The target was a bacterial cold-shock DNA-binding protein with the sequence: MMQGKVKWFNNDKGYGFIEYDKLSDIFVHYSAIIKDGYKTLNEGAIVDFKLIETSKGLQAIDVVEQEMTTIK

The starting design was a minibinder of 92 residues: MSEREELKELLEEIIEMLEELIEKFGGKEEYRTLINFFRNFMSNNLEEARDFLKKLKKKVERAKNSRDLDEIIDFIFEYIVYELFEEREELR

Predicted starting complex, target first:
């Protein structure tokens, strides 16, 4: 299980990138997000995810957004 | 000359043109992120990409404004999504 920060996520298109380190951006599709209801990510949010290696490259799956600061 | 080498040159030409469009039409930072990912993605899948790259090159050559650039970005994204998650009816 890896941890990263949402670099950006386009809610209308359902995709974005997670910043894993300063040299790597990891693709995330909304279908990989573990969340009830509409699957989106907040820009700048901290996420936990699994990094898998496929024949087409690295992908994020099982993406869970953390309640980083308990913003209420 | 191998087909792979031809497709690699085509990809690099397209990437260069896309970077110029971003500079010219004021692309967003997310466009650069997607283009960097696309370069690496296509390098792993080059032999299957001829028709897509030819279509993409036409779109890039004809782009005349920021709206055209946005359409090109969407075209690239949809291809990436399709290729990454082409688990269609077969996985049923």
């Amino acid at each position: 299980m890896m941890q990263g920060k949402v670099k950006w996520f386009n809610n209308d298109k359902g995709y974005g990138f997670i910043e894993y380190d300063k040299l790597s951006d990891i693709f995330v599709h909304y279908s990989a997000i573990i969340k009830d209801g509409y699957k989106t990510l907040n820009e700048g949010a901290i996420v936990d995810f699994k990094l898998i290696e496929t024949s087409k490259g690295l992908q994020a799956i099982d993406v869970v957004e953390q309640e980083m600061t308990t913003i209420k | 000359m191998s087909e792979r080498e031809e497709l690699k040159e085509l990809l690099e030409e397209i990437i260069e043109m896309l970077e110029e469009l971003i500079e010219k039409f004021g692309g967003k930072e997310e466009y650069r992120t997607l283009i960097n990912f696309f370069r690496n993605f296509m390098s792993n899948n080059l032999e299957e990409a001829r028709d897509f790259l030819k279509k993409l090159k036409k779109k890039v050559e004809r782009a005349k404004n920021s709206r055209d650039l946005d359409e090109i970005i969407d075209f690239i994204f949809e291809y990436i999504v399709y290729e990454l998650f082409e688990e269609r009816e077969e996985l049923r």

The site lay across the target's β-strands, where W8, Y15, F17, F27 and H29 formed an aromatic surface bordered by K7, K13 and K56. The binder met it with its second and fourth helices. All structures and binding effects described here were inferred by computation, not observed in experiments.

The first variant made the mutation E29R in helix 2, where the glutamate had no stable contact with the target. It was predicted to be harmless. The arginine found no lasting partner either, and the starting design remained the running best.

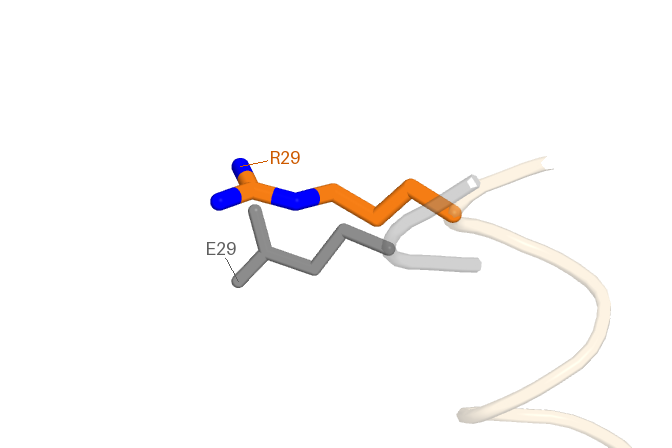
E29R, with the old side chain in gray and the new in orange; target residues, blue elsewhere, are too distant to appear. Throughout, dashed lines are the polar contacts of just the one model drawn; the description keeps to bonds found in a majority of the models.

T33D replaced a helix 2 threonine that hydrogen-bonded to target K7 and lay against W8, F17 and D25. The mutation was predicted to be helpful and was carried forward. The aspartate formed a salt bridge with K7 and a hydrogen bond to W8, which probably outweighed repulsion from the nearby D25.

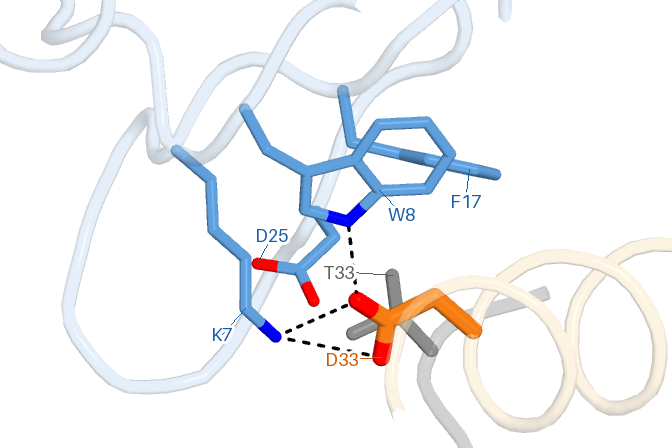
T33D beside target K7, W8, F17 and D25.

In F37M+I73W, the original phenylalanine rested on target F17 and F27, while the isoleucine only grazed Y15. The pair was predicted to be harmful and was dropped. Methionine reached both target phenylalanines, but tryptophan made no stable contact, and binder I80 lost target F27. Poorer packing without the ring at 37 was one possible cause.

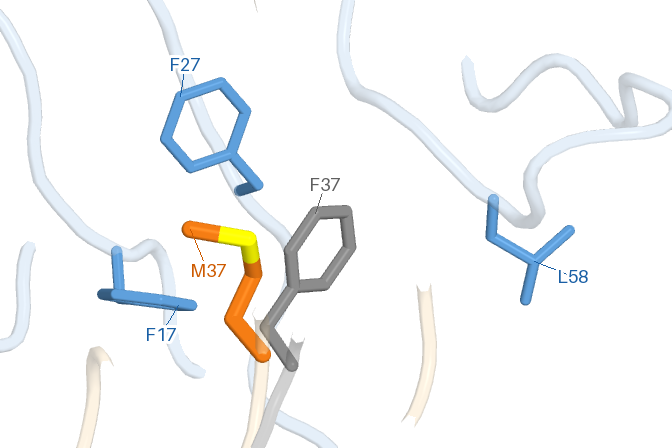
F37M with target F17, F27 and L58.

E87Q+R88N altered helix 4, where E87 touched target T54 and hydrogen-bonded to S55, and R88 brushed target Q59 and I61. Predicted to be harmless, it left the running best unchanged. Glutamine lay against target T54 and K56, and asparagine hydrogen-bonded to Q59, perhaps offsetting the lost bonds to S55.

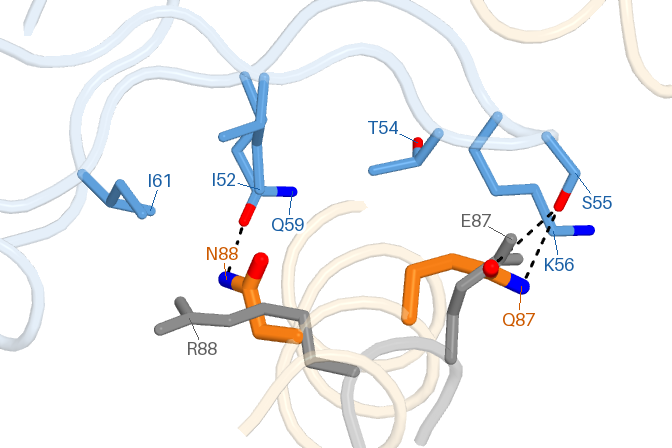
E87Q+R88N among target I52, T54, S55, K56, Q59 and I61.

F85A removed a helix 4 ring that leaned on target H29. This was predicted to be harmless, though it was not adopted. Alanine made no regular contact, suggesting that the ring had contributed little.

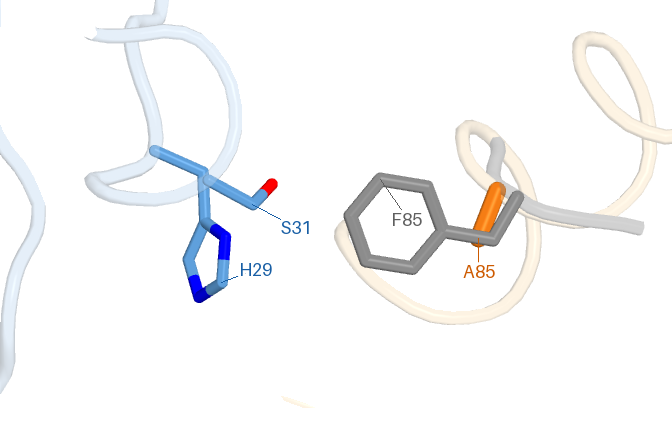
F85A near target H29 and S31.

N44H+I73K+L84D changed two residues that skimmed the target, N44 at the S55–G57 loop and I73 at Y15, along with a leucine seated on target F27 and Q59. The variant was predicted to be very harmful and was discarded. No reliable bound arrangement emerged. Burying a charge against F27 could have been costly, but L84D was not tested alone.

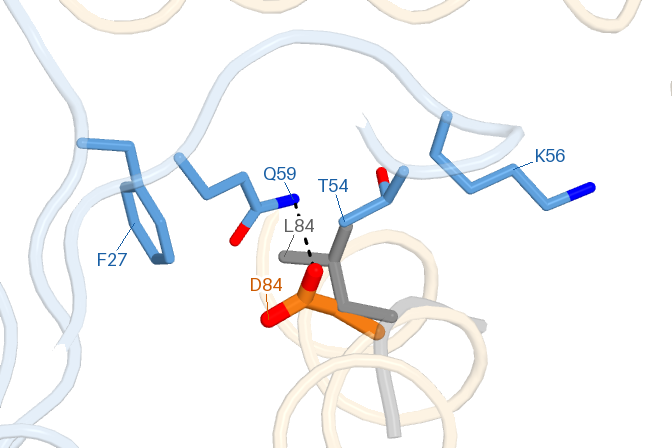
L84D with target F27, T54, K56 and Q59.

F37Y+F41K+L84K replaced side chains that touched target F17 and F27, K56, and F27 and Q59, respectively. It was predicted to be harmful and was set aside. The binder could not be placed with confidence, so any explanation was tentative: the lysines may have disrupted nonpolar packing and repelled target K56.

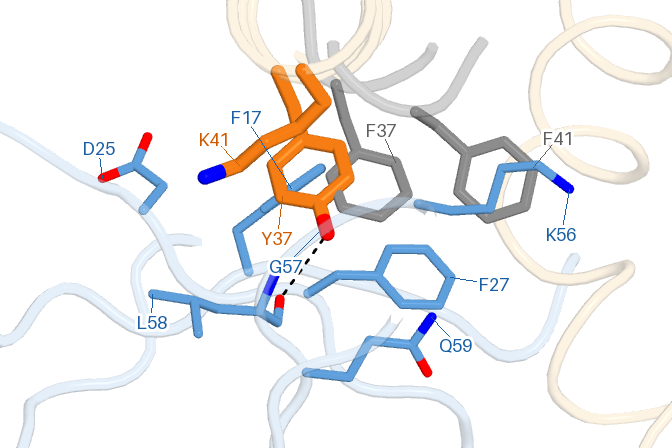
F37Y+F41K with target F17, D25, F27, K56, G57, L58 and Q59.

F77W enlarged a helix 4 ring nestled against target Y15, F27 and H29. The mutation was predicted to be harmful and was not kept. Tryptophan hydrogen-bonded to Y15 and reached F17 but left H29, and binder L34, I80 and L84 lost contacts. Its bulk seemed to unsettle the surrounding packing.

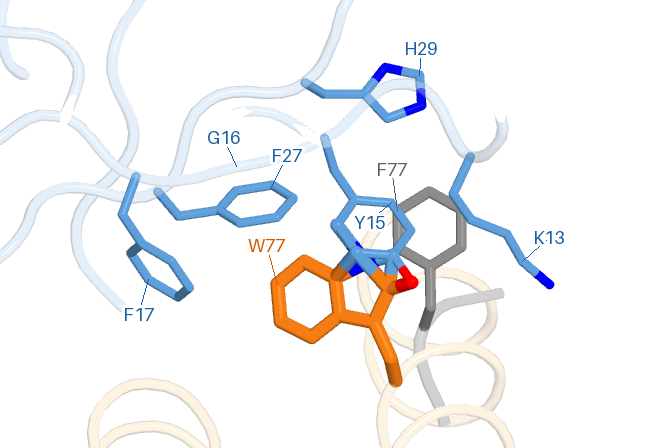
F77W among target K13, Y15, G16, F17, F27 and H29.

F37G deleted the side chain covering target F17 and F27. It was predicted to be harmful, and the running best stood. Glycine scarcely reached F17, probably leaving a gap, and its flexibility may also have weakened helix 2.

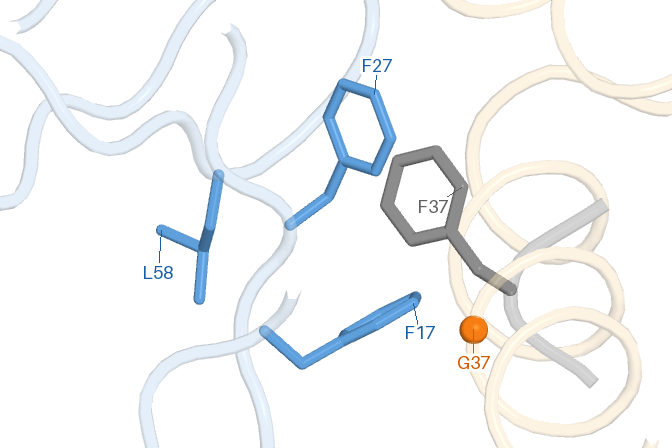
F37G opposite target F17, F27 and L58.

D33F+I80F+F85L replaced the aspartate bonded to target K7 and W8, an isoleucine on target F27 and the ring on target H29. The combination was predicted to be harmful and went no further. All three new residues packed against much the same partners, but the salt bridge and hydrogen bond at 33 vanished, a plausible cost despite new hydrogen bonds elsewhere.

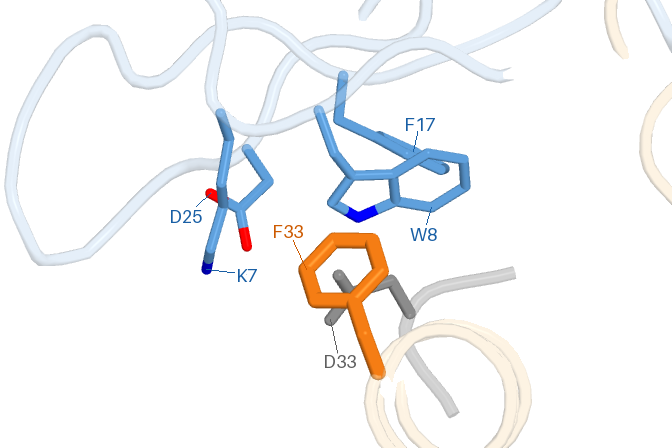
D33F beside target K7, W8, F17 and D25.

F37L+R88Y exchanged the ring over target F17 and F27 and the arginine that brushed Q59 and I61. This variant was predicted to be harmful and was rejected. Leucine retained both aromatic partners and tyrosine only grazed I61, while binder D33, F77 and I80 lost contacts. The branched leucine may have fitted less well than a flat ring.

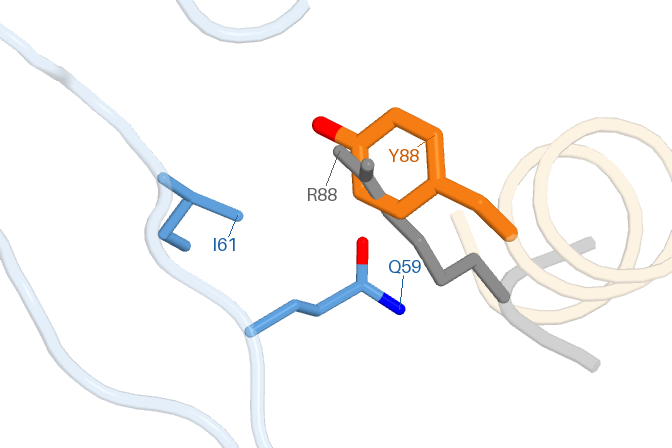
R88Y near target Q59 and I61.

E87A shortened the glutamate that touched target T54 and hydrogen-bonded to S55. Predicted to be helpful, it joined T33D in the running best. Alanine sat against target T54 and K56, while binder R88 and the backbone of L84 gained hydrogen bonds to target Q59. The small side chain apparently let helix 4 settle more favorably.

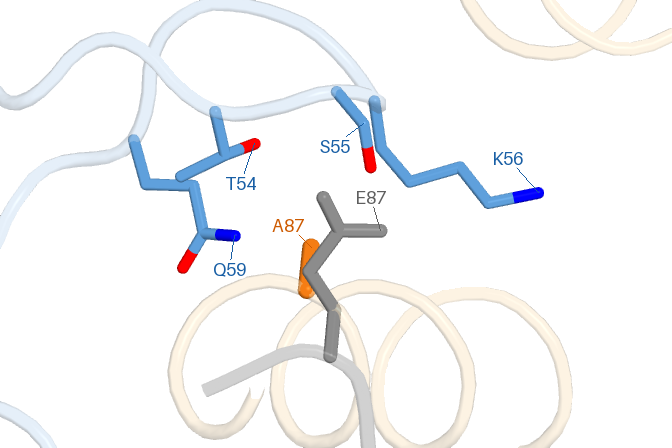
E87A with target T54, S55, K56 and Q59.

E30Q+A87F changed a helix 2 glutamate lying on target W8 and the alanine against T54 and K56. The pair was predicted to be harmful and was not retained. Glutamine stayed on W8, but phenylalanine made only glancing contacts, and binder R88 lost its hold on target Q59. Crowding at 87 was the likelier cause.

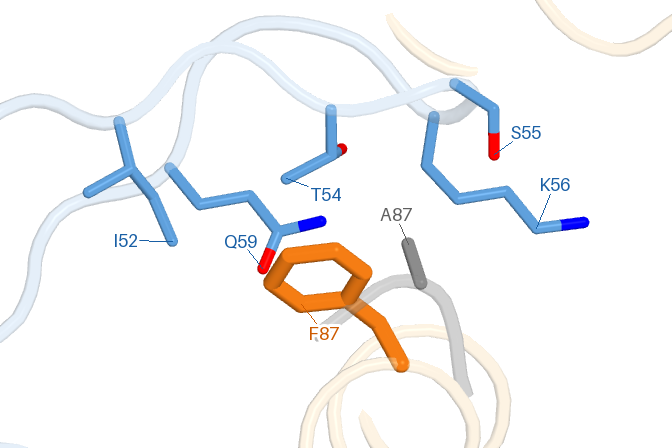
A87F among target I52, T54, S55, K56 and Q59.

E90K reversed the charge of a residue, late in helix 4, that hydrogen-bonded to target S55. The reversal was predicted to be harmful, so glutamate stayed. Lysine had no lasting partner, and packing shifted along the helix. A positive charge may have been ill suited to the target loop bearing K56.

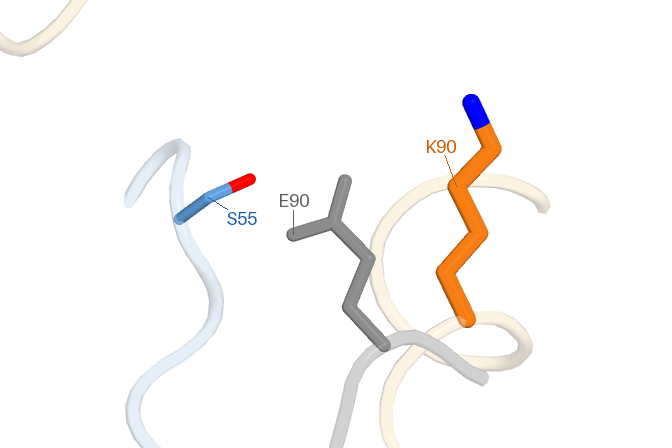
E90K near target S55.

S43K replaced a helix 2 serine with no regular target contact. It was predicted to be harmless and was not taken up. The lysine also stayed clear of the target, consistent with a position outside the interface.

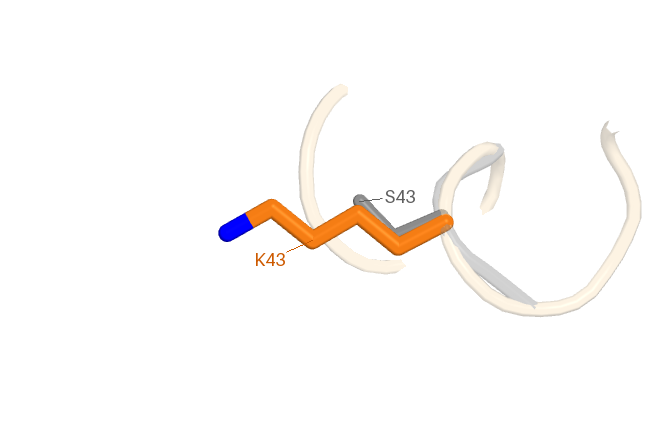
S43K, with no target residue near enough to be drawn.

F37H put a smaller, more polar ring in place of the one on target F17 and F27. The exchange was predicted to be harmless, and phenylalanine remained in the running best. Histidine kept both partners, suggesting that a flat ring mattered more here than strong hydrophobicity.

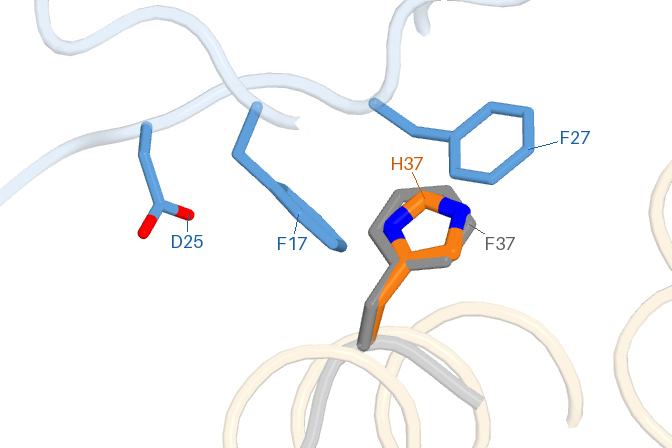
F37H against target F17, D25 and F27.

F37A cut the same side chain, which spanned target F17 and F27, down to a methyl group. This was predicted to be very harmful and was abandoned. Alanine touched only F17, and binder I80 also lost F27, probably leaving that ring poorly covered. The contacts did not explain why alanine fared worse than glycine had in an earlier background.

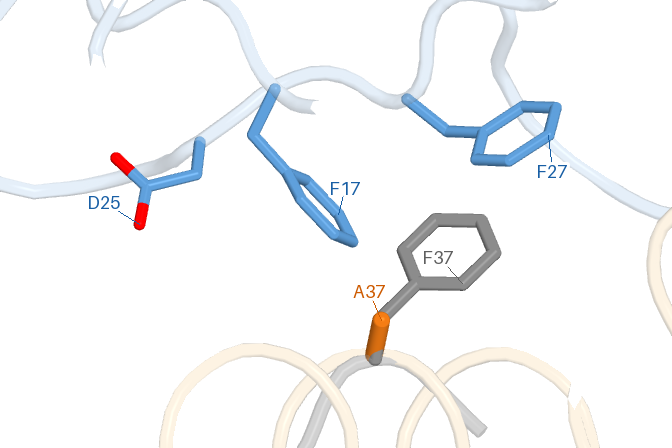
F37A opposite target F17, D25 and F27.

I73F+F77R altered the isoleucine grazing target Y15 and the ring against Y15, F27 and H29. Together they were predicted to be helpful, and both were kept. F73 had no stable contact, whereas R77 lay along target K13, Y15 and F27, and binder D70 gained a salt bridge to K13. That bridge and cation–π attraction may have outweighed repulsion between R77 and K13, although neither mutation was tested alone.

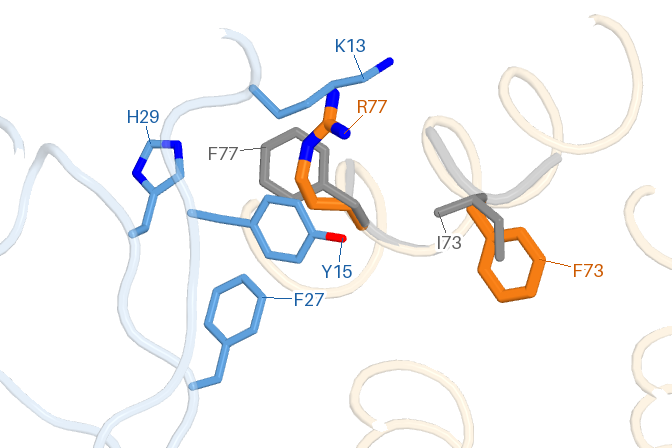
I73F+F77R with target K13, Y15, F27 and H29.

F41M+I80V+E83M replaced a ring resting on target K56, an isoleucine on F27 and a glutamate salt-bridged to K56. The set was predicted to be helpful and was adopted. Both methionines packed against K56, and valine kept F27. Binder F37 extended to target G57 and L58, and binder L84 to K56. Closer nonpolar packing perhaps repaid the loss of the salt bridge and of the bond from binder E90 to target S55.

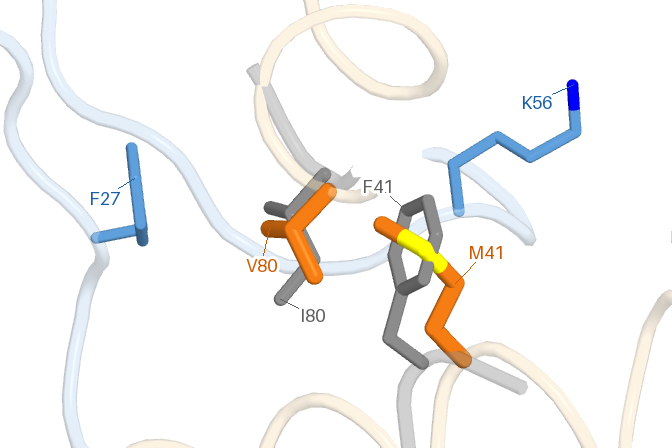
F41M+I80V beside target F27 and K56.

The overall best design, T33D+F41M+I73F+F77R+I80V+E83M+E87A, had a confidently modelled interface and was predicted to be a large improvement on the start: MSEREELKELLEEIIEMLEELIEKFGGKEEYRDLINFFRNMMSNNLEEARDFLKKLKKKVERAKNSRDLDEIFDFIREYVVYMLFEAREELR

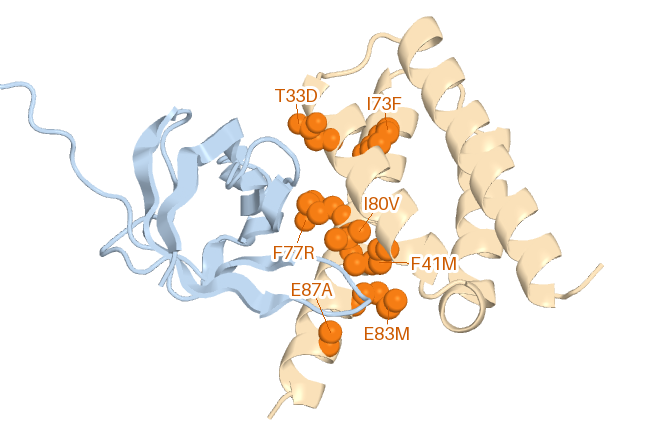
The final complex, with the target in pale blue, the binder in pale orange and the mutated side chains as orange spheres.

The predictions favored a binder that covered target F17 and F27 with a flat ring at position 37, either phenylalanine or histidine, supported by aliphatic residues at 80 and 84. Around this center they favored aspartate at 33 for target K7 and W8, acidic residues at 70 and 74 for target K13, and alanine at 87, which appeared to help helix 4 engage target Q59. Arginine at 77 over target Y15, and methionines at 41 and 83 against target K56, were favored only as parts of combinations. Binder positions 29, 43 and 85 tolerated the mutations tried. The predictions argued against very small residues at 37, tryptophan at 77 and lysine at 90 and, less certainly because other mutations accompanied them, against aliphatic residues at 37, charge at 84 and bulky rings at 33 or 87.